The target is an IS110 family transposase from an unclassified Candidatus Cardinium, possibly a single domain of it.

Target sequence: MKYIGIDIAKSSFVAACPQGEGYTTAIYTNDPDGIALFLAQLDKLFHHCVLEATGNYGALLVKMLLESEVSVSVVNPKQIKHFSRVMQYTTKTDKVDAKLIALYGSKMEPKPCTMPLESIQALNVNSGLSSPIRC

Starting nanobody, numbered sequentially along the chain: QVQLQESGGGLVQAGGSLRLSCAASGNTGGIRKYGWYRQAPGKEREFVAAITLRGDTKYADSVKGRFTISRDNAKNTVYLQMNSLKPEDTAVYYCASLESGYWGQGTQVTVSS

Here is the predicted structure of the unmutated complex.
């Protein structure tokens, strides 16, 4: 499983993807078009996205990831912050970034969010059903 | 908290068929993706096949067209139908949960010429 760290904001997000012993990063718009471009780069069987729980900014991305059957976890920001201290991870701004979130995913293997099976199967028939996502 | 148990391995002649089963037990409600891996003596473990909850599948090139992965979500069971078996398919076959990293103990498949 390859863990992808996502630093989500109101209008955009940064994705950190594992490459070799490090990460490559890319930025996407936080809207249906930007998320569709991001999803096109993913392998639903081997990629696992990780985000911090930051208000409602990640809600659309998490929904679209689950609808595409890509694994996704939403993690308490306090846990990421504690992890950064334990790992002695530092940046110029001391802010959590997408690479730190990816590293957290690879080391901690957070539990994925779920969508009920009937909701996933309904997407194949375009029923318009909506069910609560559980993280 | 999750146990994966493989069964259906054995000895079979080249060109024969086997069906492997992987029964999941315990707290399985979060497990959405399963895979089959195999390891021959002296080799690294290699990917064979995977399946999502919706039924989307992926296969290693070496087994494509001969092996079929399927699942019965009501029984929490994953299957690997192996047809046209070759001596090169001889290995221990492992079931895995792709998201959570649970592994079964493995079942031996031996294909004689």
């Amino acid at each position: 499983m390859k863990y992808i760290g996502i630093d989500i904001a109101k209008s955009s997000f940064v994705a950190a993807c594992p490459q070799g012993e490090g990460y490559t990063t890319a930025i996407y718009t936080n809207d249906p078009d930007g998320i569709a471009l991001f999803l096109a780069q993913l392998d639903k069987l081997f990629h696992h996205c990780v985000l911090e729980a930051t208000g409602n900014y990640g809600a659309l991305l998490v929904k679209m990831l689950l609808e595409s059957e890509v694994s996704v976890s939403v993690v308490n920001p306090k846990q990421i912050k504690h992890f950064s201290r334990v790992m002695q991870y530092t940046t110029k701004t001391d802010k959590v970034d997408a690479k730190l979130i990816a590293l957290y995913g690879s080391k901690m293997e957070p539990k994925p969010c779920t969508m009920p099976l009937e909701s996933i199967q309904a997407l194949n028939v375009n029923s318009g059903l909506s069910s609560p996502i559980r993280c | 908290q999750v146990q994966l148990q493989e069964s259906g391995g054995g000895l079979v002649q080249a060109g024969g068929s086997l069906r492997l089963s992987c029964a999941a037990s315990g707290n399985t409600g979060g497990i959405r993706k399963y895979g089959w891996y195999r390891q021959a003596p002296g080799k690294e473990r290699e990917f064979v096949a995977a399946i999502t909850l919706r039924g989307d599948t992926k296969y290693a090139d070496s087994v494509k067209g001969r092996f079929t992965i399927s699942r019965d979500n009501a029984k929490n069971t994953v299957y690997l139908q192996m047809n046209s078996l070759k001596p090169e398919d001889t290995a221990v076959y492992y079931c895995a949960s792709l998201e959570s990293g649970y592994w079964g103990q493995g079942t031996q498949v031996t294909v004689s010429s």

All structures and effects on binding here are predictions from modeled interfaces, not measurements.

## Round 1: L53V and D56E

The modeled complex suggests that L53V with D56E greatly loosens binding relative to the starting design. Both positions lie in the binder's CDR2. L53 rests against target L117 and hydrogen-bonds through its backbone to target E69, while D56 forms a salt bridge with target K44 but lies near the like charge of E69. The variant has no reliable placement on the target, and the blame cannot be divided between its mutations. The starting sequence remains the working design.

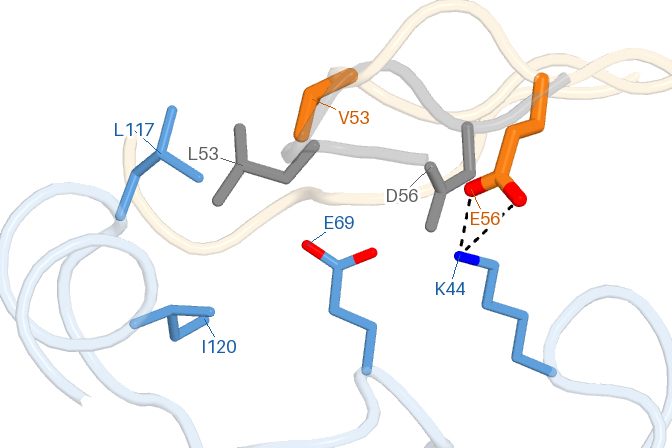
L53V and D56E near target K44, E69 and L117, with old side chains in gray, new ones in orange and target residues in blue. Only one of the repeated predictions is pictured each time, with dashes for its possible hydrogen bonds; the text counts only contacts that most of the models share.

## Round 2: L53K and D56T

For L53K with D56T, the prediction is much worse binding. Lysine brings a charge to the position beside the target's nonpolar L117, and threonine cannot form a salt bridge with target K44. Either could be costly, but no dependable complex emerges to show which. Both are discarded.

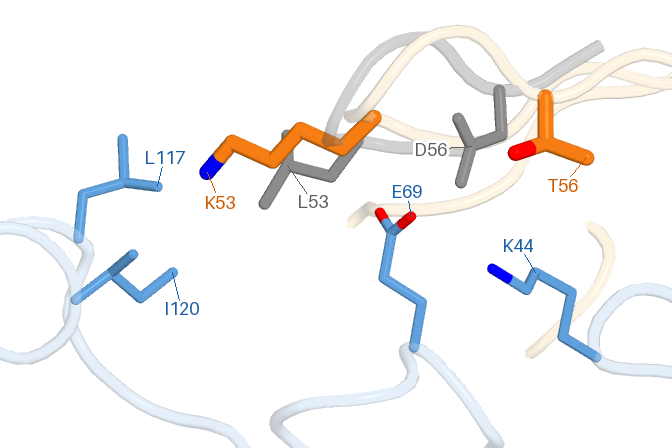
L53K and D56T near target K44, E69 and L117.

## Round 3: T52H

Predicted binding after T52H is far weaker. In CDR2, T52 nestles among target K44, L45 and E69 and hydrogen-bonds to E69. The histidine variant cannot be placed with confidence, perhaps because its ring is too large for this space. Threonine stays.

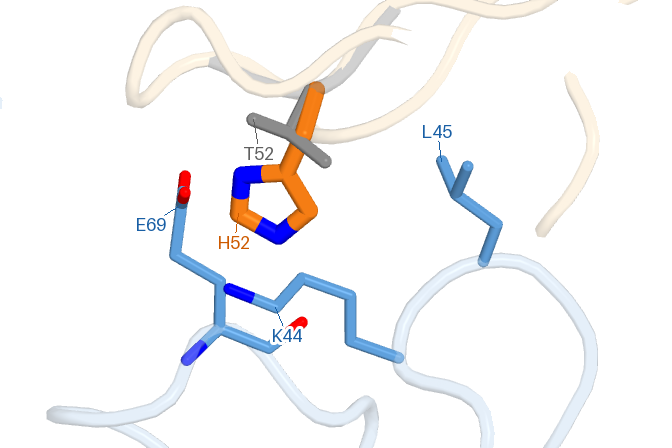
T52H overlaid on the earlier design's pose, with target K44, L45 and E69.

## Round 4: K58R

K58R has a favorable predicted effect on binding. In CDR2, K58 forms a salt bridge with target D43 and lies against target L45 and F46. Arginine keeps the bridge and the L45 contact but gives up F46, and binder T52 loses its packing against target K44 and L45. These losses do not explain a gain, although arginine's broad guanidinium group may pair better with the aspartate. K58R enters the working design.

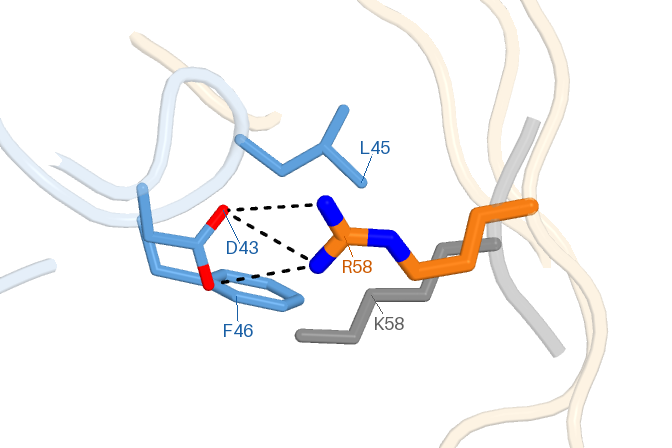
K58R beside target D43, L45 and F46.

## Round 5: L53R

In the L53R variant, the modeled interaction with the target is weakened. Arginine preserves both the backbone hydrogen bond to target E69 and the contact with target L117, so the contacts alone do not account for the decline. A flexible, charged side chain is plausibly a poorer partner for L117 than another leucine. L53 is retained.

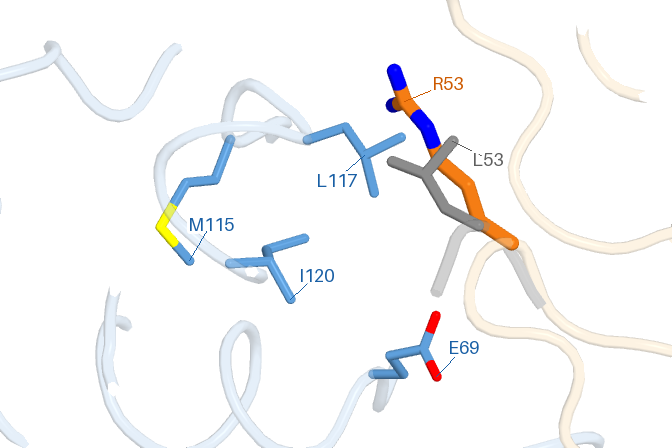
L53R with target E69, M115, L117 and I120.

## Round 6: S100N

The modeled complex suggests that S100N tightens binding. S100, in CDR3, makes no consistent contact with the target, and the longer asparagine only grazes target P112. So faint a contact leaves the improvement largely unexplained. S100N joins K58R in the working design.

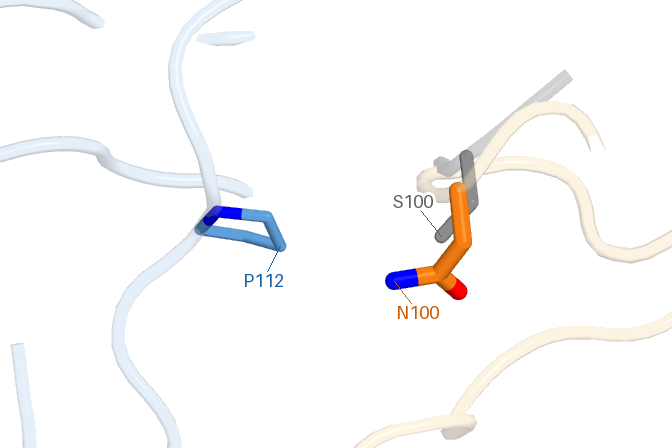
S100N near target P112.

## Round 7: T52S

For T52S, the prediction is worse binding. The working design's T52 hydrogen-bonds to target E69 and presses against it. Serine also has a hydroxyl, yet it loses that bond and only brushes target L45 and E69. Binder E99 gains contact with target M1, without rescuing the variant. Threonine's methyl group may help hold the hydroxyl in position, and with histidine also failing, the site appears sensitive to size in both directions. T52 stays.

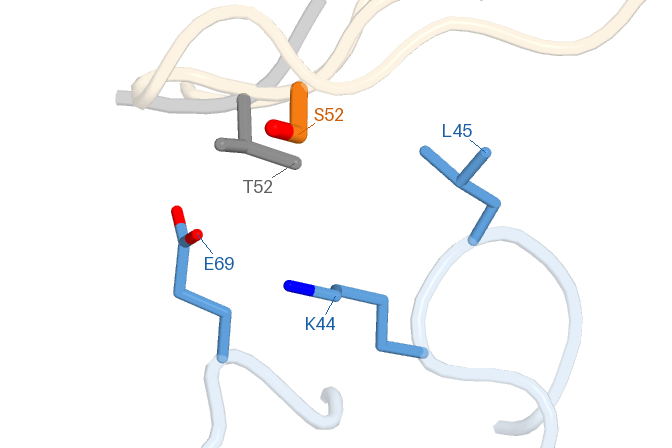
T52S among target K44, L45 and E69.

## Round 8: L53R and E99D

Predicted binding after L53R with E99D is far weaker. E99, in CDR3, hydrogen-bonds to S71 on a target strand and lies against target S71 and P112. The variant finds no reliable binding position. L53R alone was less damaging in round 5, before S100N was added, which suggests that E99D contributes. Aspartate keeps the charge but is one carbon shorter and may not reach S71. Neither mutation is kept.

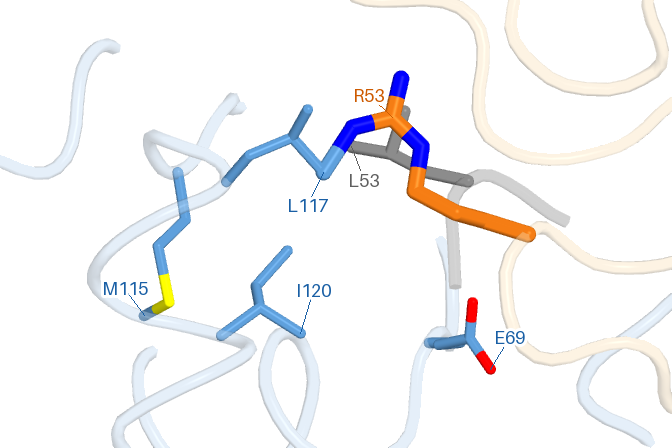
L53R with target E69, M115, L117 and I120.

## Round 9: L53R

L53R, now alone on the design carrying S100N, has an unfavorable predicted effect. Arginine retains the contacts with target E69 and L117 and even adds a hydrogen bond to the backbone of target M115. An extra bond need not be a net gain, since a charged group must shed water to form it. This milder decline also implicates E99D in round 8. Leucine stays.

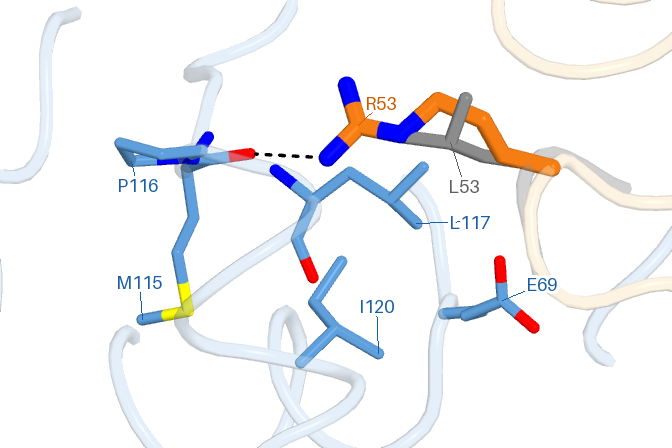
L53R with target E69, M115, P116, L117 and I120.

## Round 10: R32K and R58G

In the variant with R32K and R58G, the modeled interaction is greatly weakened. In the working design, R32 of CDR1 hydrogen-bonds to the backbone of target C113 and lies along target T114. Lysine offers less reach and fewer hydrogen-bond donors, while glycine removes the side chain that meets target D43 and L45. No trustworthy complex results, and the two effects cannot be separated. Both arginines remain.

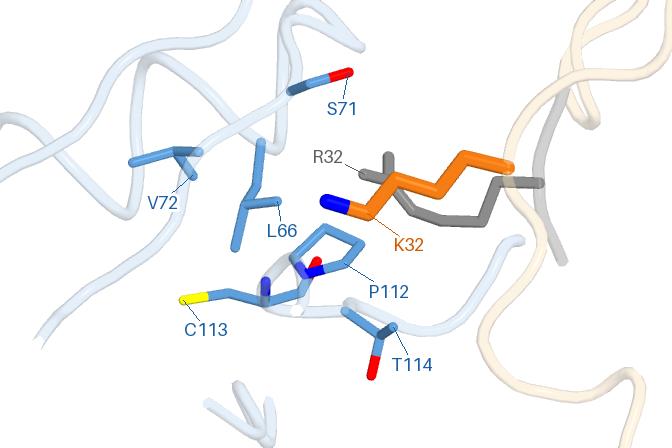
R32K overlaid on the earlier design's pose, near target P112, C113 and T114.

## Round 11: R54A

The modeled complex suggests that R54A leaves binding about the same. R54, in CDR2, looks important: it forms a salt bridge with target E69, hydrogen-bonds to the backbone of target E67, and contacts target E69 and I120. Alanine keeps only the hydrogen bond from its own backbone to E69. However, R54 also sits near the positive charge of target K44, so relief of that repulsion may offset the losses. The working design keeps R54.

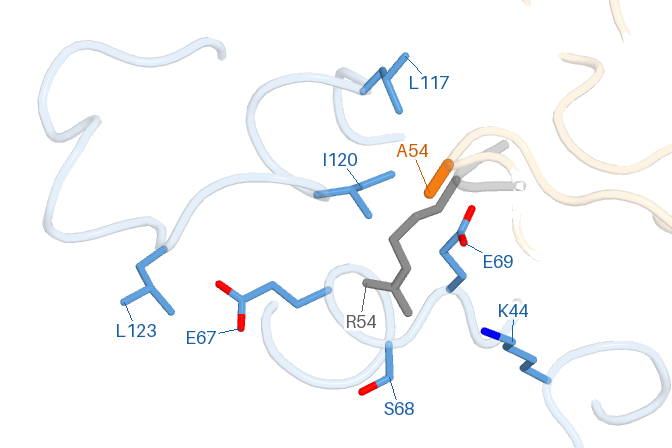
R54A near target K44, E67, E69 and I120.

## Round 12: K33Y

For K33Y, the prediction is much worse binding. K33, in CDR1, hydrogen-bonds to target S71 and to the backbones of target K44 and E69, tying separate stretches of the target to one amino group. A bulky tyrosine is unlikely to reproduce this arrangement, and the variant has no convincing pose. K33 is retained.

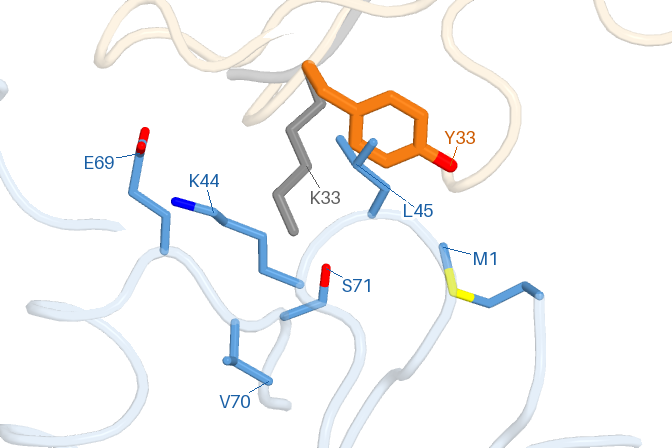
K33Y overlaid on the earlier design's pose, with target K44, E69 and S71.

## Round 13: T52R and L98F

Predicted binding after T52R with L98F is far weaker. Arginine replaces the compact threonine that bonds to target E69, and phenylalanine enlarges a CDR3 residue that only skims target M1 and L45. The complex can no longer be modeled reliably. Crowding at position 52 would fit the histidine result, but L98F may contribute too. Both are dropped.

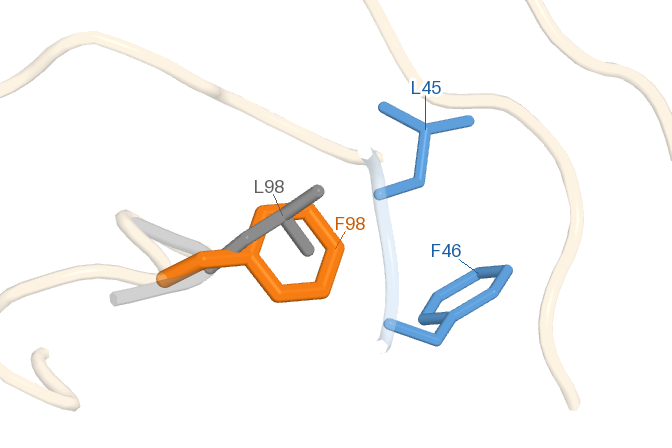
L98F overlaid on the earlier design's pose, beside target L45 and F46.

## Round 14: T52H

T52H, now alongside K58R and S100N, has a strongly unfavorable predicted effect. As in round 3, replacing the threonine that bonds to target E69 leaves no dependable pose. The repetition suggests a local misfit that improvements elsewhere do not relieve. T52 stays.

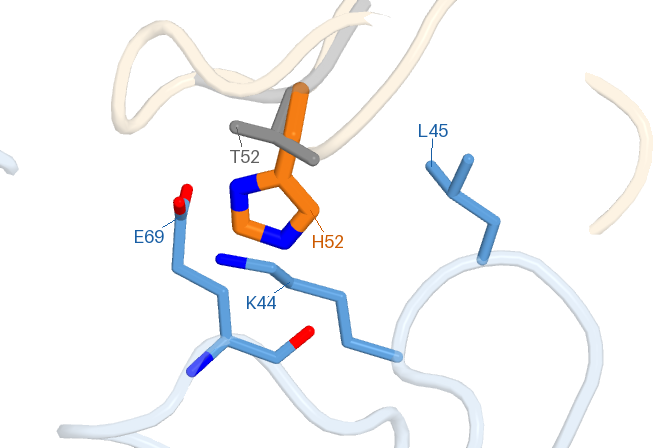
T52H overlaid on the earlier design's pose, near target K44, L45 and E69.

## Round 15: E99H

In the E99H variant, the modeled interaction is greatly weakened. Glutamate reaches target S71 and P112, whereas the histidine variant cannot be positioned with confidence. Together with E99D, this suggests that the site needs glutamate's combination of length and carboxylate group. E99 is retained.

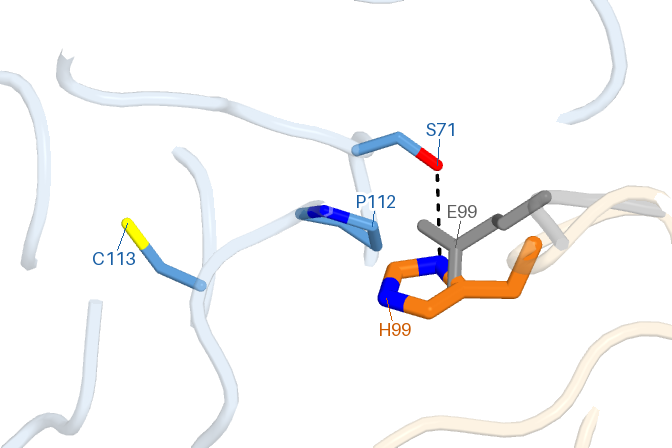
E99H near target S71, P112 and C113.

## Round 16: R54A and D56S

The modeled complex suggests that R54A with D56S tightens binding. A54 again keeps just its backbone bond to target E69. S56 trades aspartate's salt bridge and packing with target K44 for a hydrogen bond to the same residue, and removes a negative charge near E69. Because R54A alone was neutral, the gain points to D56S, at least in the company of A54.

The target presents opposite charges here, so a charged binder residue attracted to one may be repelled by the other. Small neutral residues avoid that conflict. Threonine at 56 is also neutral, but its failure in round 2 came with L53K and is inconclusive. Both mutations enter the working design.

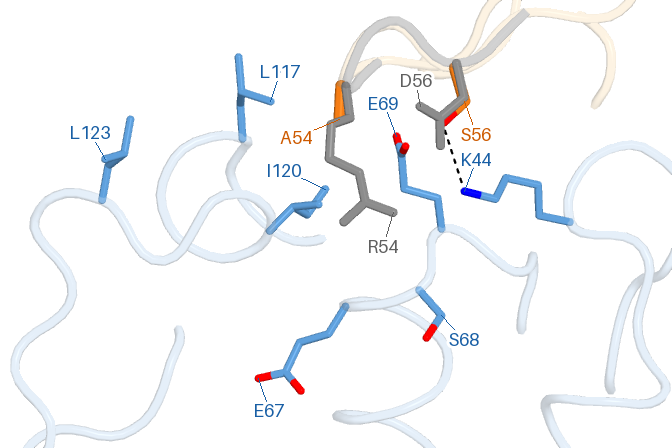
R54A and D56S near target K44, E67, E69 and I120.

## Round 17: R32A and A54L

For R32A with A54L, the prediction is much worse binding. A32 loses the contacts with target C113 and T114. L54 keeps the backbone bond to target E69 and adds packing against E69 and I120. Since position 54 accepts both arginine and alanine, losing R32 is the likelier cause, although neither mutation is tested alone. Both are discarded.

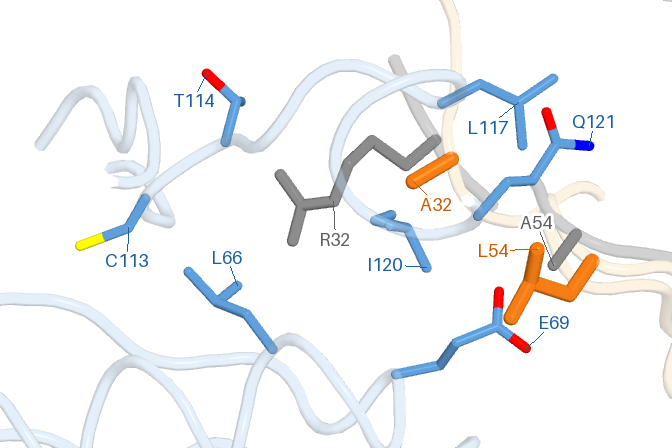
R32A and A54L with target E69, C113, T114 and I120.

## Round 18: R32F and R58Y

Predicted binding after R32F with R58Y is far weaker. Phenylalanine cannot donate R32's hydrogen bond to target C113, and tyrosine cannot form R58's salt bridge with target D43. The variant has no reliable pose, and either loss could be responsible. The working design is unchanged.

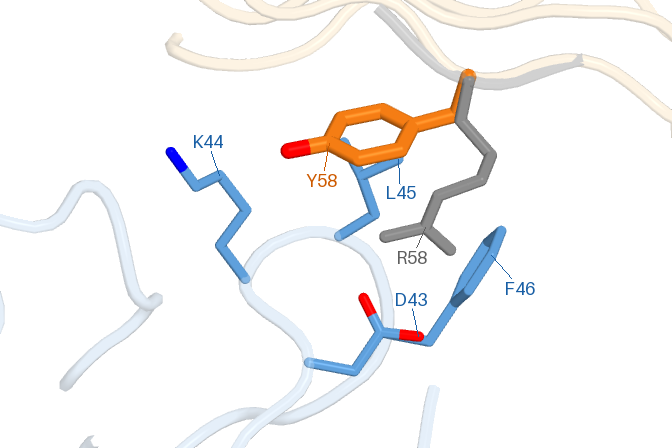
R58Y overlaid on the earlier design's pose, with target D43, K44, L45 and F46.

## The resulting design

The best design carries R54A, D56S, K58R and S100N. It has a confidently modeled interface and is predicted to bind far better than the starting nanobody.

Final sequence: QVQLQESGGGLVQAGGSLRLSCAASGNTGGIRKYGWYRQAPGKEREFVAAITLAGSTRYADSVKGRFTISRDNAKNTVYLQMNSLKPEDTAVYYCASLENGYWGQGTQVTVSS

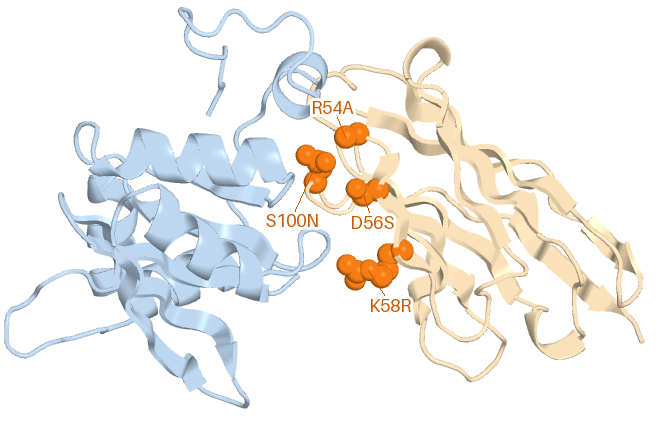
The final complex, with the target in pale blue, the binder in pale orange and side chains that differ from the start as orange spheres.

## What this target wants from a binder

The predictions favor precisely sized polar side chains around target E69 and S71: lysine at binder position 33, threonine at 52 and glutamate at 99. They favor arginine at 58 for target D43, and probably at 32 for the backbone of target C113, although R32 is only ever changed alongside another residue.

Nonpolar contacts complete the modeled interface, with binder L53 against target L117, binder F47 against target F46, and binder A50 and L98 against target L45. Near target K44 and E69, the small, neutral pair A54 and S56 is preferred. Asparagine is favored over serine at binder position 100, for reasons that remain unclear.

The predictions argue against bulky residues at binder positions 33 and 52, serine at 52, a positive charge at 53, and replacing E99 or the arginines at 32 and 58. Extra contacts are no guarantee of improvement on this surface, where chemical fit appears to matter more.